# Side-chain changes in a minibinder against the VAPYRIN-LIKE MSP domain

The target was the MSP domain of Protein VAPYRIN-LIKE from Medicago truncatula.

Target sequence: RLVKTEFNEVNLNFQKNQKCSSSFKLTNLMHTMSVAVSLTTTNPTTFSINKPLSVIPPLSSSTYTLHLTNLNQPPLSEPADVITVRTSMLPTGKATTDDLRRLFNKPGPHVFRDAVITVILV

Starting binder sequence: MSEEDIKFAEEVLKKIKSEPVKETIKFSMEYLKLIGDKGEDLRKELLEVLQEYKEAKTEKEIKKINKKLDKLFKKIYDRHEKVLDEEENQ

All structures and outcomes here were computed predictions, not laboratory measurements.

## Trial 1: D5E and L84F

Binder D5, in helix 1, had no steady target contact, while L84, in helix 4, rested against target H110. Predicted affinity fell sharply, and the binder could not be placed reliably, so the start remained the working design. Crowding by the larger phenylalanine was a plausible cause, though neither change was tested alone.

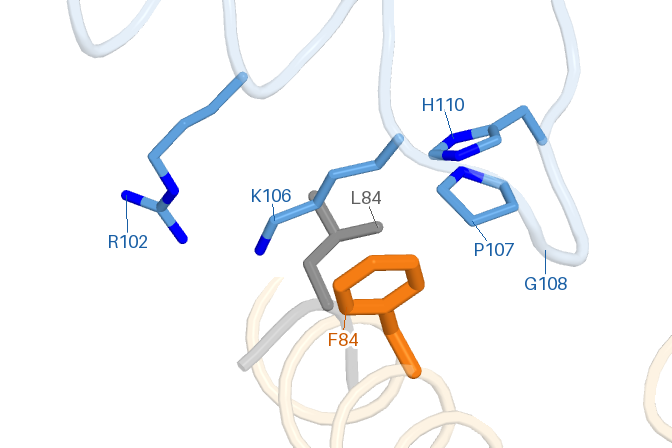
L84F near target R102, K106 and H110, with the old side chain gray, the new one orange and target residues blue. Each close-up shows one of several predicted models, with close polar atoms joined by dashes; the discussion ignores those that don't recur across predictions.

## Trial 2: E23V, T24Y, F27V and Y31I

Along binder helix 2, E23 touched target M30 and formed a salt bridge with target R113. Binder T24 met target M89, F27 met target M89 and V111, and Y31 met target P109 and V111. The variant ranked lower, with no dependable pose. Losing a charge pair and two aromatic contacts may have contributed.

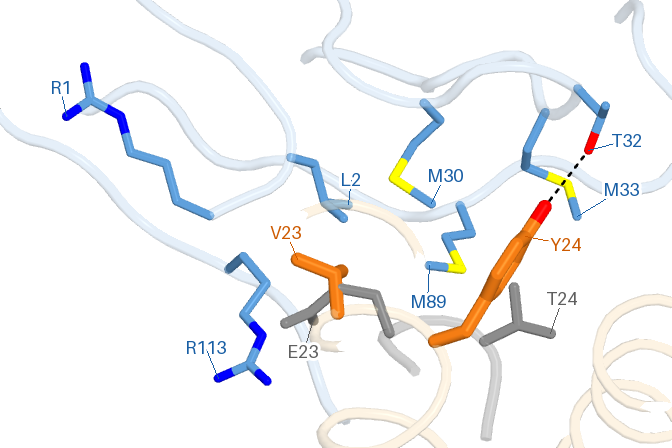
E23V and T24Y near target M30, M89 and R113.

## Trial 3: F73L

Binder F73, in helix 4, sat among target M33, M89 and P91. With leucine, predicted binding was weaker and the placement uncertain. Leucine was still hydrophobic, so its shape may have suited this nonpolar patch less well.

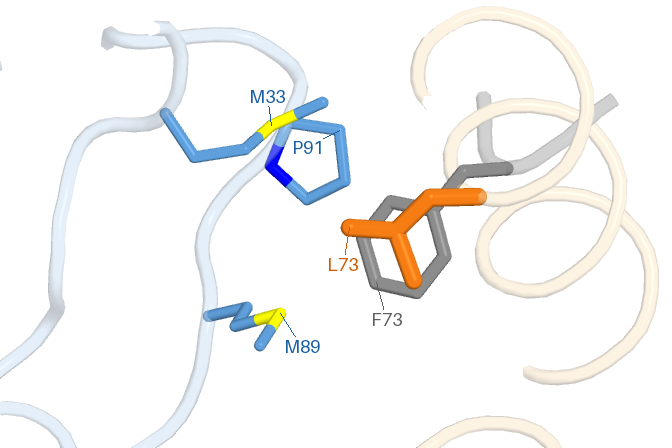
F73L with target M33, M89 and P91.

## Trial 4: F27L

The ring of binder F27 lay against target M89 and V111. Changing it to leucine brought a predicted loss and left no trustworthy pose. A smaller side chain probably could not span these nonpolar residues as well as the flat ring.

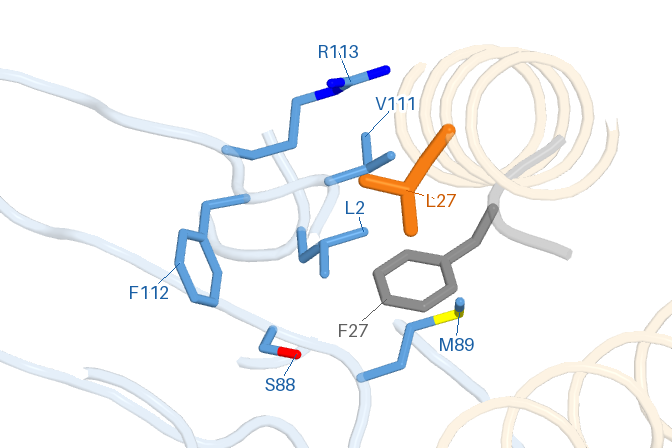
F27L beside target S88, M89 and V111.

## Trial 5: E81Y

Binder E81, in helix 4, only grazed target R102. The tyrosine variant ranked about the same and was not kept. It lay against that arginine and hydrogen-bonded to it, but among other shifts, binder T24 lost target M89. The gains and losses may have cancelled.

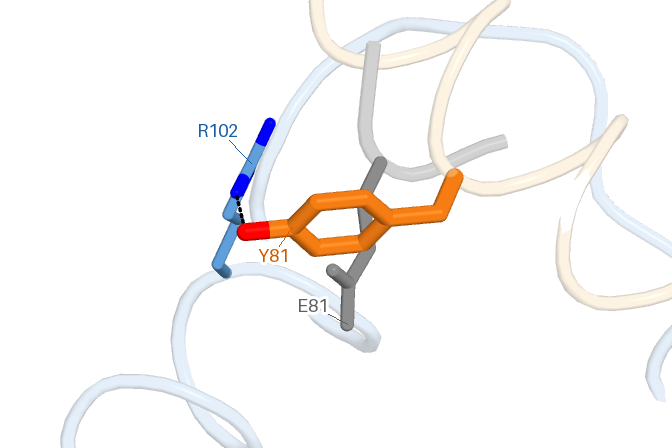
E81Y beside target R102.

## Trial 6: F27V

This time valine alone replaced binder F27, the partner of target M89 and V111. The predicted loss was large, and no reliable complex emerged. Valine's shorter reach and poorer helix propensity could explain why it fared worse than leucine. Why the same change cost less within trial 2 was unclear.

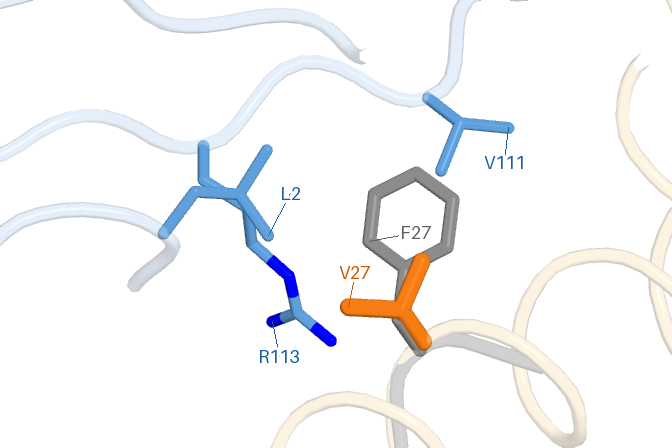
F27V with target L2, V111 and R113, the old binder laid onto the new pose.

## Trial 7: H80N

Binder H80, in helix 4, hydrogen-bonded to the backbone of target P109 and leaned on target H110. Predicted affinity fell. Asparagine merely brushed the proline, and binder D85 lost its salt bridge to target R102. The smaller side chain probably reached this target loop less well.

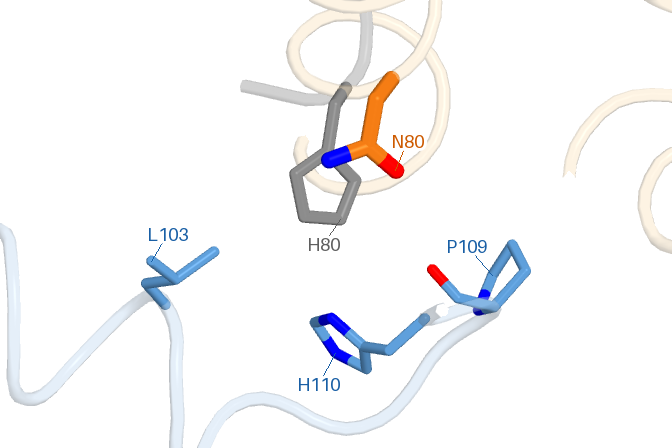
H80N with target L103, P109 and H110.

## Trial 8: F27L, L34R, K74W and E88Q

In binder helix 2, F27 touched target M89 and V111, and L34 touched target P109 and H110. In helix 4, K74 skimmed target P91, and E88 formed salt bridges with target R102 and K106. Predicted binding was much weaker, and the pose was unresolved. F27L alone had cost less, suggesting further harm from the other changes, perhaps by putting charge on a packing surface or removing salt bridges.

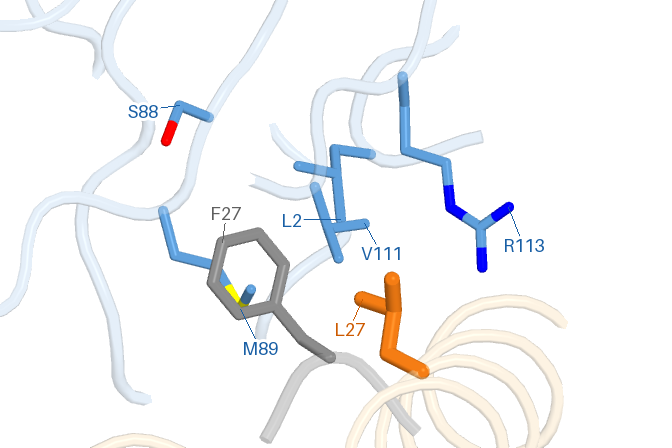
F27L near target M89, V111 and R113.

## Trial 9: K26R and Y77W

Binder K26, in helix 2, just reached target R113, while Y77, in helix 4, rested on target L90 and P91. The variant ranked far higher and became the working design. Binder R26 remained marginal, but W77 kept the tyrosine's partners and added target L103. Its broader ring probably covered more of this hydrophobic surface, although this trial did not separate the changes.

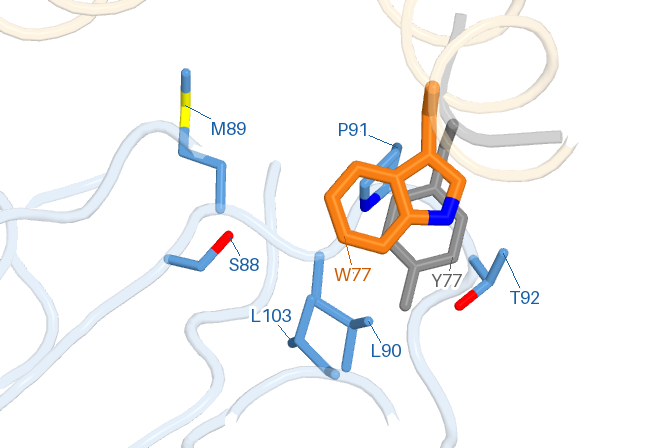
Y77W with target L90, P91 and L103.

## Trial 10: P20S, D37E, E40D and K44I

Binder P20, in helix 2, touched target M30 and H31. Binder D37, E40 and K44, in helix 3, had no lasting target contacts. Predicted affinity rose slightly, and all four changes entered the working design. Serine kept the proline's contacts and added a hydrogen bond to the backbone of target H31, while the other three stayed off the interface. That bond may have helped, but its effect was not isolated.

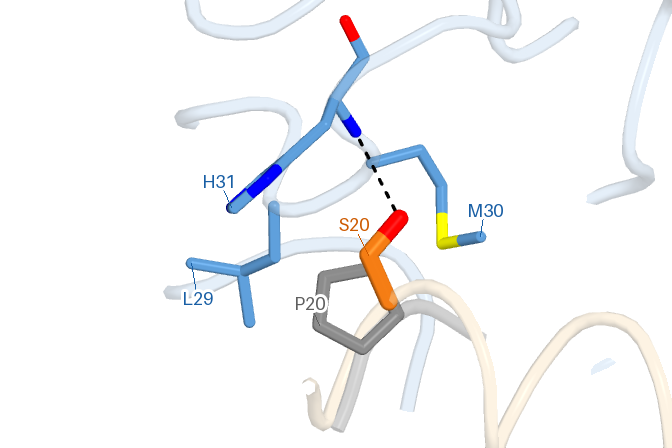
P20S with target L29, M30 and H31.

## Trial 11: F73I

Isoleucine replaced binder F73 where it met target M33, M89 and P91. Predicted affinity was essentially unchanged, and the working design kept phenylalanine. Isoleucine reached the same partners, so an aromatic ring seemed unnecessary here. The contrast with leucine could have reflected different branching or the changes adopted since trial 3.

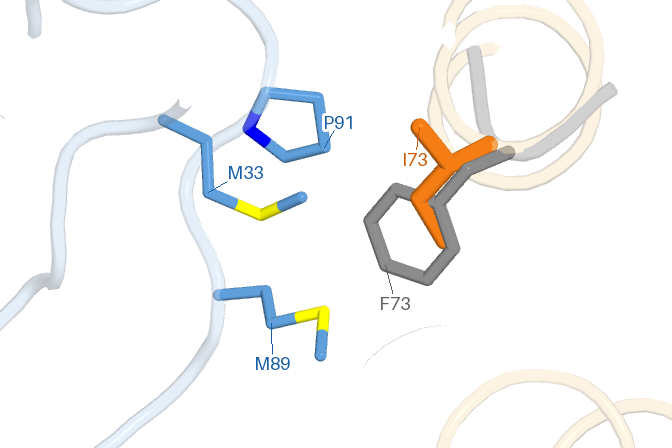
F73I with target M33, M89 and P91.

## Trial 12: E30Y

Binder E30, in helix 2, lay against target V111 and formed a salt bridge with target R113. The variant ranked far lower and could not be positioned with confidence. Tyrosine removed the negative charge facing the arginine and added bulk, either of which could have disrupted the fit.

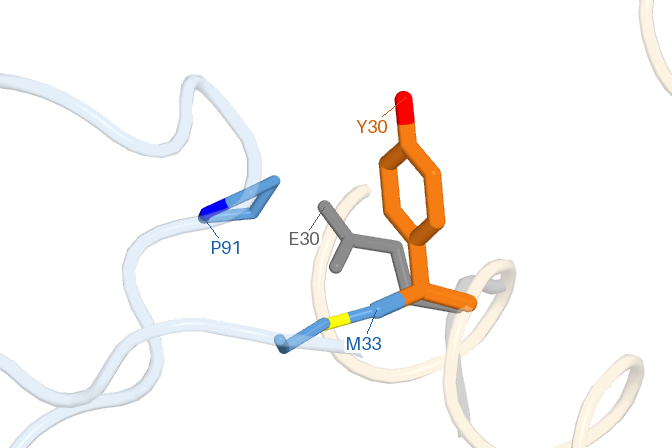
E30Y with target M33 and P91, the old binder laid onto the new pose.

## Trial 13: E23D, T24V, E30Y and I35F

In helix 2, binder E23 hydrogen-bonded to the backbone of target R1, touched target L2 and M30, and paired with target R113. Binder T24 met target M89, E30 met target V111 and R113, and I35 met target P109. A large predicted loss followed, without a credible pose. E30Y alone had done similar harm, so little could be inferred about its companions.

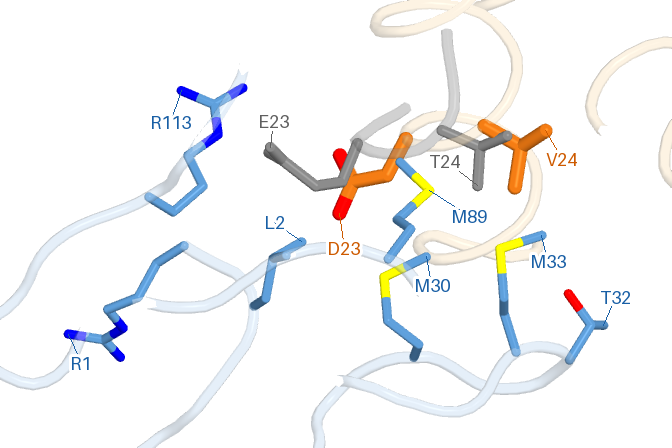
E23D and T24V near target R1, M30, M89 and R113.

## Trial 14: W77Y

Binder W77, which covered target L90, P91 and L103, was returned to tyrosine. Predicted binding was weaker, so tryptophan stayed. Tyrosine retained only target P91, and binder Y31 and I35 lost target P109. Because binder R26 remained in place, this comparison supported tryptophan as a contributor to the gain in trial 9.

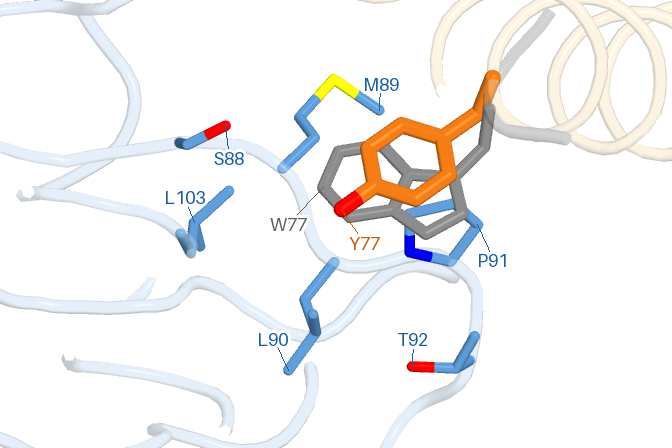
W77Y with target L90, P91 and L103.

## Trial 15: W77K

Lysine replaced binder W77 at the same patch of target L90, P91 and L103. The variant ranked about level and was not adopted. Lysine touched target M33 and P91 and hydrogen-bonded to the proline's backbone. The binder also shifted, its S20 bonding to the backbone of target L29 instead of H31. This alternative arrangement may have compensated for the missing ring.

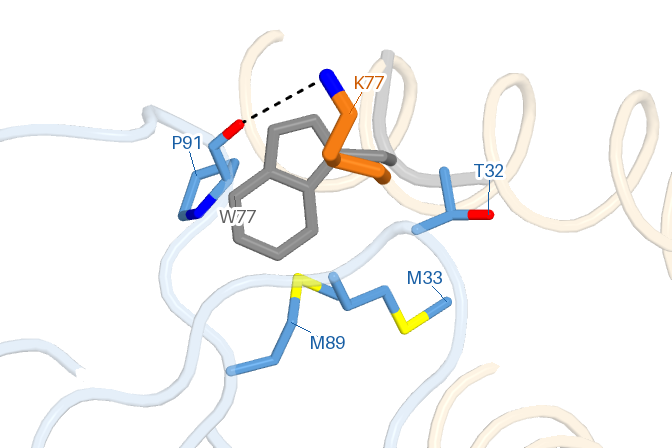
W77K with target T32, M33, M89 and P91, the old binder laid onto the new pose.

## Trial 16: I65A

Binder I65, in helix 4, made no consistent contact with the target. Alanine gave a slight predicted gain and was kept, though it also stayed off the interface. Binder F73 gained target L90 and E81 paired with target R102, while H80 lost its hydrogen bond to target P109 and D85 its salt bridge to target K106. A small adjustment of the helix was possible, but the contacts did not clearly explain the gain.

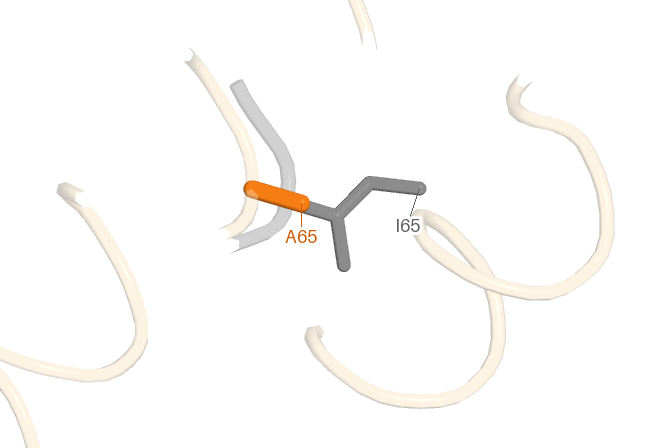
I65A, with no target residue close enough to be drawn.

## The final design: P20S, K26R, D37E, E40D, K44I, I65A and Y77W

The design from trial 16 was the best overall. It ranked far higher than the start and had a confidently predicted interface.

Final binder sequence: MSEEDIKFAEEVLKKIKSESVKETIRFSMEYLKLIGEKGDDLRIELLEVLQEYKEAKTEKEIKKANKKLDKLFKKIWDRHEKVLDEEENQ

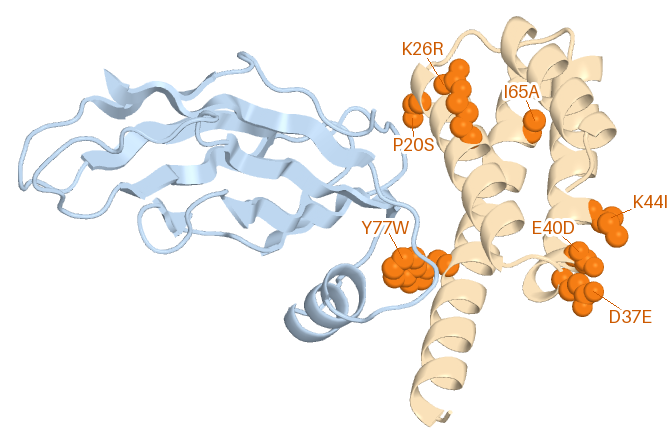
The final complex, with the target pale blue, the binder pale orange and side chains that differ from the start as orange spheres.

## What the predictions favored

Binder helices 2 and 4 carried the interface. On helix 2, the predictions favored phenylalanine at 27 against target M89 and V111, and glutamate at 30 facing target R113. On helix 4, they favored phenylalanine or isoleucine at 73, histidine at 80 beside target H110, and tryptophan at 77 across target L90, P91 and L103. Lysine at 77 did about as well in a shifted pose.

Other binder positions made contacts but were not tested singly. S20 bonded to the target backbone, while Y31, L34, I35, V83 and L84 offered largely nonpolar surfaces to target P109 and H110. The binder's acidic E23, D85 and E88 paired with the target's basic R113, R102 and K106.

The predictions argued against leucine or valine at binder position 27, tyrosine at 30 or in place of W77, asparagine at 80 and, at least in the starting design, leucine at 73. Phenylalanine at 84 was also suspect, though it was never tried alone.